The target was the FAD assembly factor SdhE from Spongiibacteraceae. The site approached by the nanobody was a mostly helical surface of mixed charged and hydrophobic side chains, together with the N-terminus and nearby loops.

Target sequence: MYTENEIKRIYWGCRRGMLELDLVMVPFFEQRFRQLAERDQQRFVRLLECEDTQLFQWFLGKEQPEDADLAAIVEAINAFSKGTAP

Starting nanobody: QVQLQESGGGLVQAGGSLRLSCAASGRTFIIASMGWFRQAPGKEREFVAAVGRSGGRTYYADSVKGRFTISRDNAKNTVFLQMNSLKPEDTAVYYCAGFFLGSGVRVTSRADYWGKGTQVTVSS

Predicted structure:
Amino acid sequence: MYTENEIKRIYWGCRRGMLELDLVMVPFFEQRFRQLAERDQQRFVRLLECEDTQLFQWFLGKEQPEDADLAAIVEAINAFSKGTAP
Amino acid sequence: QVQLQESGGGLVQAGGSLRLSCAASGRTFIIASMGWFRQAPGKEREFVAAVGRSGGRTYYADSVKGRFTISRDNAKNTVFLQMNSLKPEDTAVYYCAGFFLGSGVRVTSRADYWGKGTQVTVSS
């Protein structure tokens, strides 16, 4: 689906420079991205296109994405974070 | 594996309008942001405008802000540039550009995918 070079670039896209986002997105990417179904991988990549402040509100649970694909991947990320509570 | 095809260029009088289109084909799911660059004779290629995949944030060079509008039809993998109030200084080859994972425009000529370009000529 994605090439190894593309996966490396996706990884660097997870590193937002905002600690709160990096602590959520990077572990999810490292541990789950390669095992995701193709549809969910594309959802994750689309999520990376969103702005940091919006991502932060979604991961806090203060807002929900209107887009169903983004909502699905945000839910998966939040479930992962609960399961691996730092 | 990604192809970008521009259309809509041509000759127009100063003050006139043109609308450029760019259709993406191939592995289009890997294109995040799309946009336009231009290159006038003897000058370096410069950024014009870009738009994110989700119909999100748009970005414009200062020289075109207020005169050009970028939009995107994700269902057709097509980006449009509406150019109004054209000036002779806008004369250039306009290139469609795509970014694999673009968090917007830092700049410059860092696009990952390029079209062949379409000529826009604005006569005075």

All structures and outcomes here came from computational prediction, and none was measured. Numbering runs sequentially along each chain and follows no antibody scheme. Each mutant was made from the incumbent, the best nanobody up to that point.

Relative to the incumbent, F100->G/D112->A greatly weakened the predicted association. In CDR3, F100 had rested against target E6, R9 and I10, while binder D112 formed a salt bridge with that same arginine. The mutant could not be placed reliably, perhaps because this patch lost both a ring and a complementary charge.

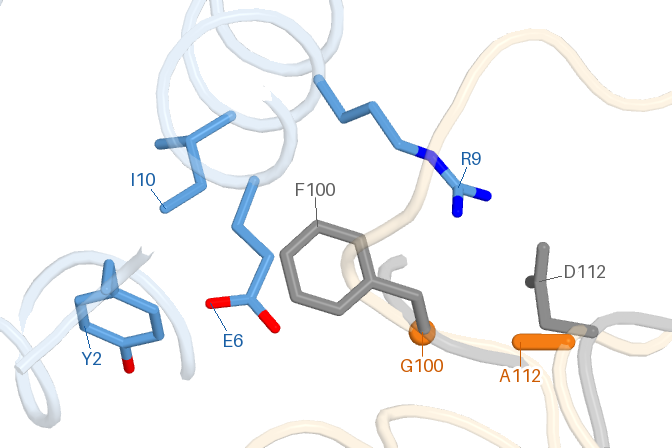
F100->G/D112->A overlaid on the earlier pose near target E6, R9 and I10, with old side chains gray, new ones orange and target residues blue. Each close-up shows one of several predicted models, with close polar atoms joined by dashes; a bond that most other predictions lack is treated as absent in the text.

With R27->N/F29->Y/R53->G, predicted binding deteriorated sharply. In CDR1, R27 had paired with target E6 and hydrogen-bonded to the M1 backbone, and F29 had lain against target M1, Y2 and Q42. R53 in CDR2 had paired with target E49. No dependable pose emerged, and removing positive partners for both glutamates was a plausible cause.

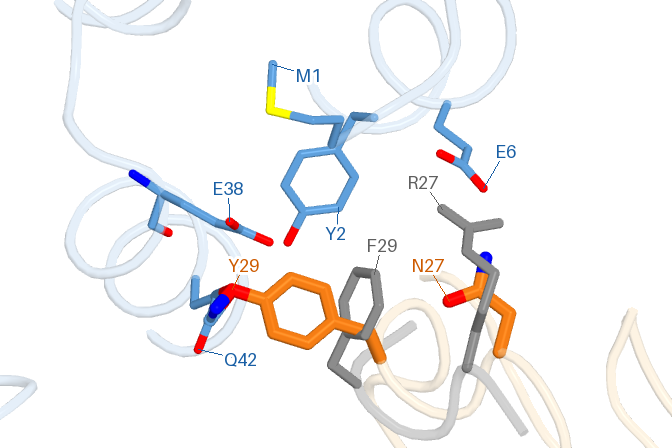
F29->Y and R27->N beside target M1, Y2, E6 and Q42.

The A32->K/L101->W/D112->Q mutant was predicted to bind far less strongly than the incumbent. Binder A32 had touched target E49, and binder L101 had met target L48. Both replacements were bulkier, and glutamine lacked the charge that D112 offered target R9. Without a reliable pose, crowding and lost charge could not be told apart.

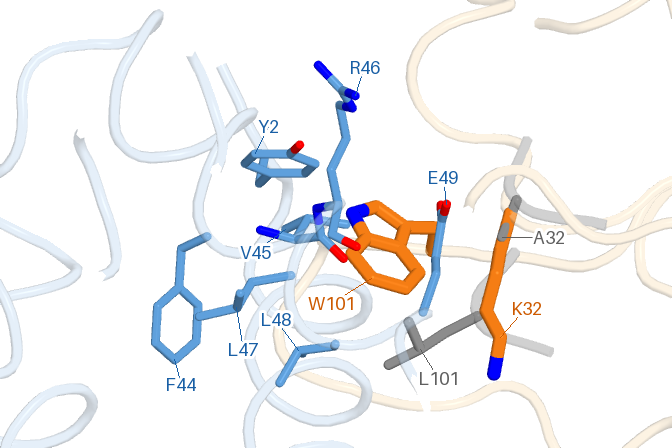
L101->W and A32->K overlaid on the earlier pose near target L48 and E49.

R27->F/D112->G weakened the modelled association. It removed the binder's salt-bridge partners for target E6 and R9, and neither a phenyl ring nor glycine can supply such pairing. The mutant's placement was uncertain.

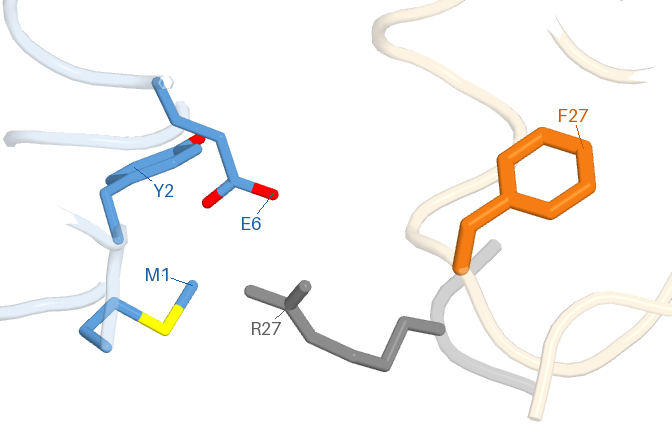
R27->F overlaid on the earlier pose near target M1, Y2 and E6.

For R27->H/F29->G/A32->S, computed binding fell steeply, and no pose was trustworthy. These CDR1 mutations shortened the side chain reaching target E6, deleted the ring lying against the target's N-terminus and added a hydroxyl where alanine had met target E49. The loop probably lost much of its hold.

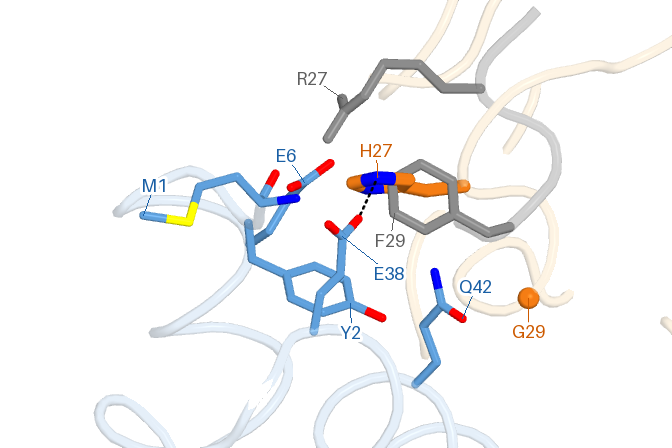
R27->H and F29->G beside target M1, Y2, E6 and Q42.

The F29->N/F100->I mutant was expected to bind less strongly than the incumbent. One ring had covered target M1, Y2 and Q42, the other target E6, R9 and I10. A small amide and a branched aliphatic group may have been poor substitutes for those flat surfaces, although the pose was too uncertain to show it.

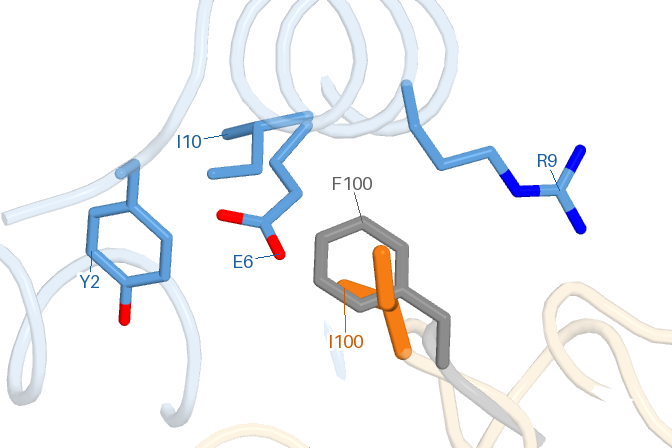
F100->I beside target Y2, E6, R9 and I10.

R53->Y/F100->N greatly weakened the predicted association and left no convincing pose. Tyrosine could not reproduce the salt bridge to target E49, and asparagine offered little nonpolar surface to target I10. Either loss might have dominated.

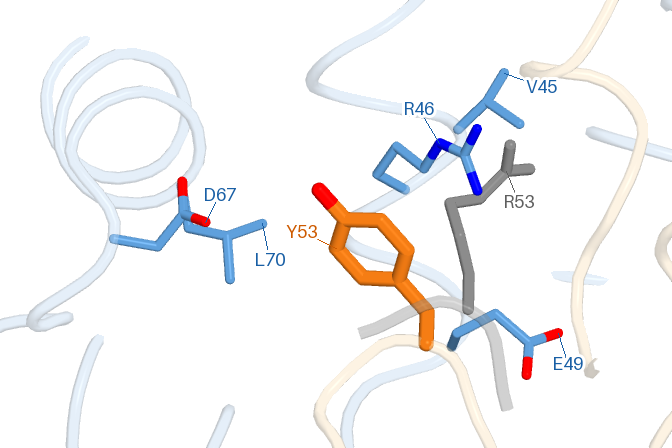
R53->Y beside target V45, R46 and E49.

With A32->L/G52->R/G55->L, predicted binding improved, and this mutant replaced the starting design as the incumbent. In CDR1, L32 reached target V45 and R46 as well as E49. Neither CDR2 glycine had made a consistent contact. Now binder R52 lay against target E49, hydrogen-bonded to its backbone and paired with target E51, while binder L55 met target L70.

Nearby, binder S33 gained hydrogen bonds to target E49 and binder I30 reached target E6, although binder R53 lost its packing and salt bridge with target E49. The larger side chains probably filled unused space, but no single mutation could be credited.

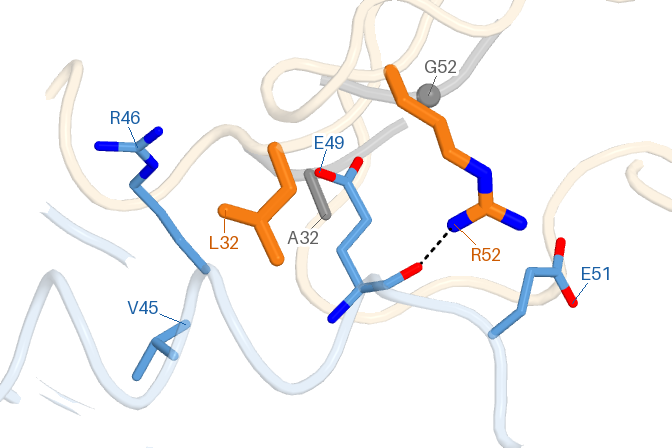
A32->L and G52->R beside target V45, R46, E49 and E51.

The S33->T/G104->S mutant was predicted to bind more strongly and became the incumbent. T33 in CDR1 kept serine's hydrogen bonds to target E49 while adding a methyl group, and S104 in CDR3 made no lasting contact. Target E49 gained a salt bridge from binder R52 and a hydrogen bond from binder S54, and binder L55 reached target C50.

In exchange, binder R52 lost its bond to the target E49 backbone, and target R46 lost packing from binder L32 and a hydrogen bond from binder S54. The benefit may have come from this resettling of neighbours.

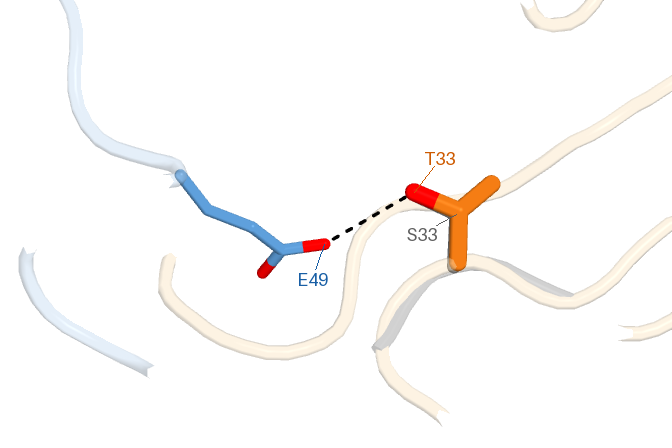
S33->T beside target E49.

Relative to the new incumbent, R27->Y/D112->G severely weakened the computed association, with no reliable placement. The salt-bridge partners of target E6 and R9 were again removed, and the added CDR2 contacts apparently could not compensate.

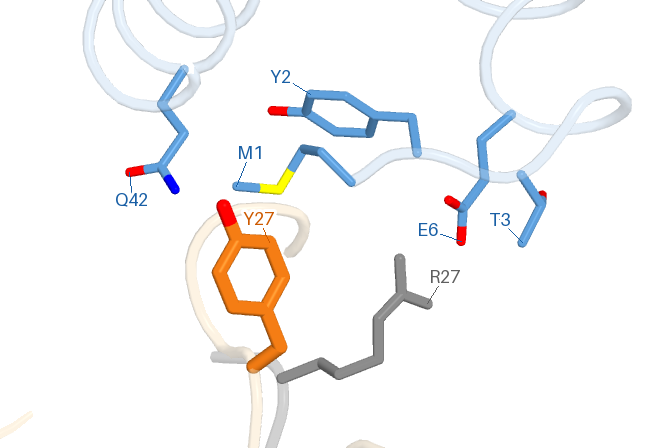
R27->Y overlaid on the earlier pose near target M1, Y2 and E6.

Under R52->Y/R53->H, modelled binding deteriorated. In CDR2, Y52 only grazed target E49, where arginine had packed and formed a salt bridge. Binder H53 kept the backbone hydrogen bond to target E49 and replaced a close approach of like charges at target R46 with packing and a hydrogen bond. That apparent gain seemed outweighed by the losses at binder position 52 and at S54, which no longer bonded to the target R46 backbone.

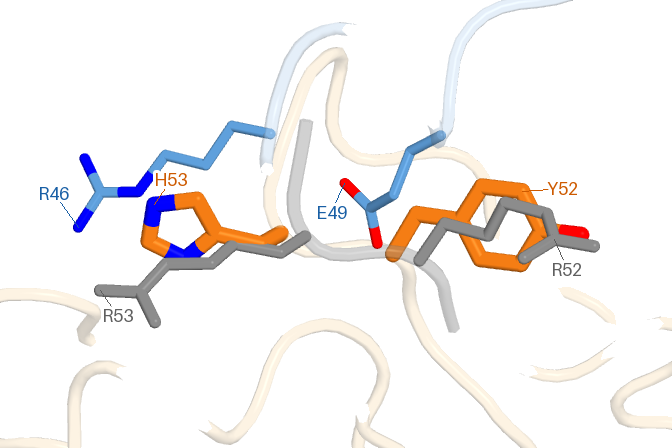
R53->H and R52->Y beside target R46 and E49.

The R27->Y/F100->D mutant was expected to bind far less strongly and could not be positioned with confidence. Binder F100 had by then spanned target Y2, E6, R9, I10 and V45. Aspartate would give up that coverage and bring negative charge near target E6, just as that glutamate lost its arginine partner.

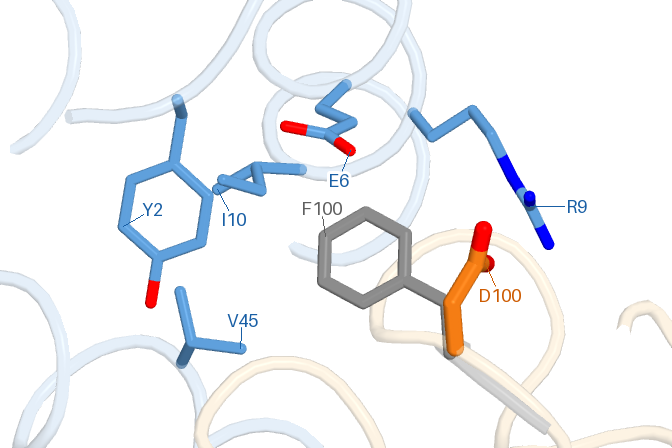
F100->D overlaid on the earlier pose near target Y2, E6, R9, I10 and V45.

L32->I/T33->F/Y113->K greatly weakened the predicted association. Binder L32 had fitted against target V45 and E49, binder T33 had hydrogen-bonded to that glutamate, and Y113 in CDR3 had only brushed target E6. Replacing threonine's hydroxyl with a bulky ring was a likely problem, but there was no dependable pose, and the other mutations may have contributed.

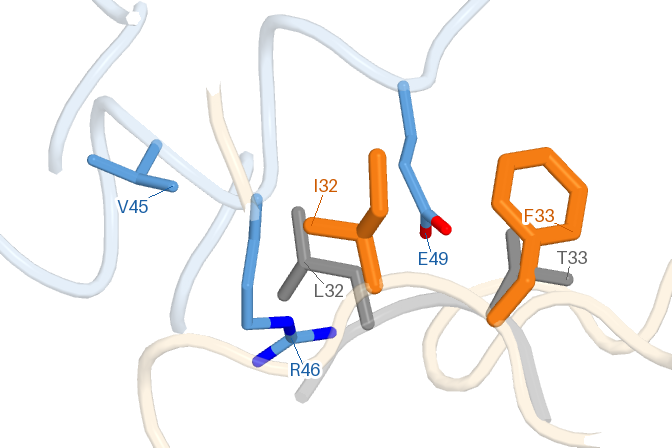
L32->I and T33->F overlaid on the earlier pose near target V45, R46 and E49.

With L32->A/R53->G, computed binding dropped sharply. Binder A32 still touched target E49 but no longer reached V45. Binder G53 scarcely met target R46 and E49, and the backbone hydrogen bond to the latter disappeared. Binder I30, R52 and S54 also lost contacts, suggesting that the smaller residues loosened both loops despite removing a like-charge approach.

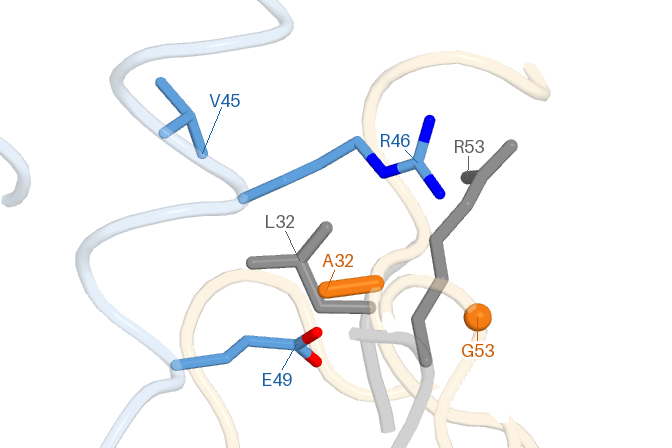
L32->A/R53->G beside target V45, R46 and E49.

The I30->F/L101->R mutant was predicted to bind much less strongly. I30 in CDR1 had sat against target Y2 and E6, and L101 in CDR3 against target I10 and L48. The pose was unresolved, but a charge would probably suit the latter, hydrophobic pair poorly, and the larger ring may not have fitted.

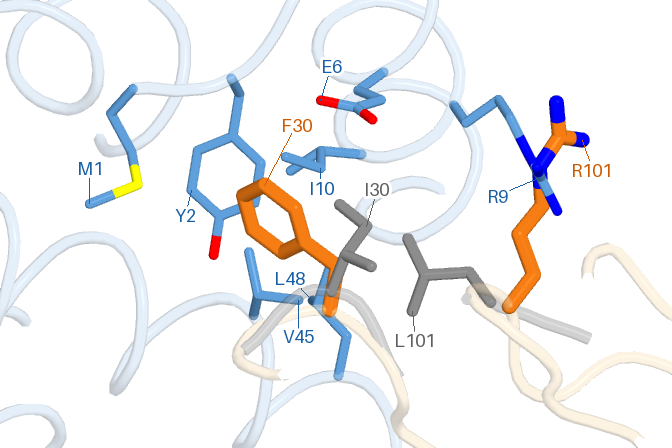
L101->R and I30->F overlaid on the earlier pose near target Y2, E6, I10 and L48.

Relative to the incumbent, V107->L/R110->D strengthened the predicted association and was kept. Neither CDR3 position touched the target consistently before or after, so the contacts did not explain the gain. An indirect effect on loop shape or overall charge was possible.

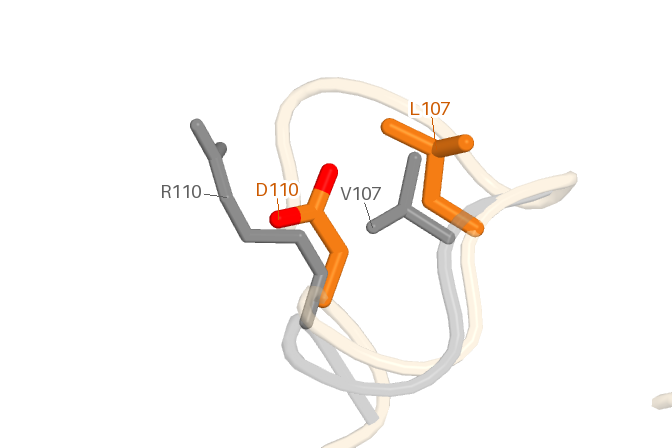
V107->L/R110->D, with no target residue close enough to be drawn.

This mutant was the best design overall and carried A32->L/S33->T/G52->R/G55->L/G104->S/V107->L/R110->D. Its predicted binding was far better than that of the starting nanobody, with moderate confidence in the modelled interface.

Final nanobody: QVQLQESGGGLVQAGGSLRLSCAASGRTFIILTMGWFRQAPGKEREFVAAVRRSLGRTYYADSVKGRFTISRDNAKNTVFLQMNSLKPEDTAVYYCAGFFLGSSVRLTSDADYWGKGTQVTVSS

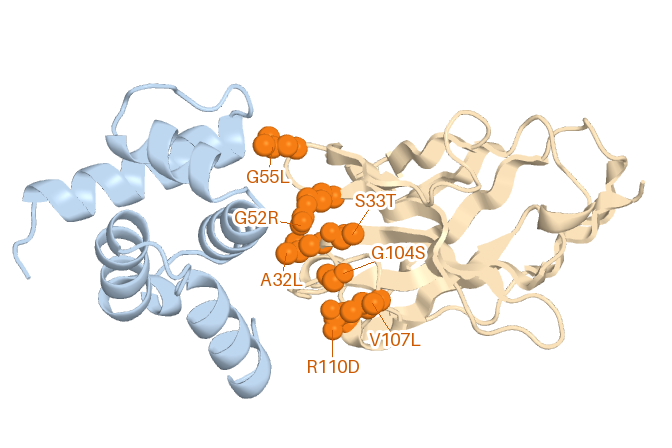
The final complex, with the target pale blue, the binder pale orange and side chains that differ from the start as orange spheres.

Because mutations always came in groups, preferences at single positions remained inferences. Toward the target's N-terminal region, the predictions favored binder R27 and D112 as charged partners for target E6 and R9, aromatic rings at binder 29 and 100, and aliphatic side chains at 30 and 101. Around target E49, they favored leucine at binder 32, small hydroxyl-bearing residues at 33 and 54, and arginines at 52 and 53, although R52 retained only packing in the final model. Binder L55 covered target C50 and L70, while binder R57, never mutated, paired with target E51. The predictions disfavored combinations that stripped away the salt bridges or rings, shrank binder 32 and 53, put bulk at 33, or introduced charge at 100 or 101.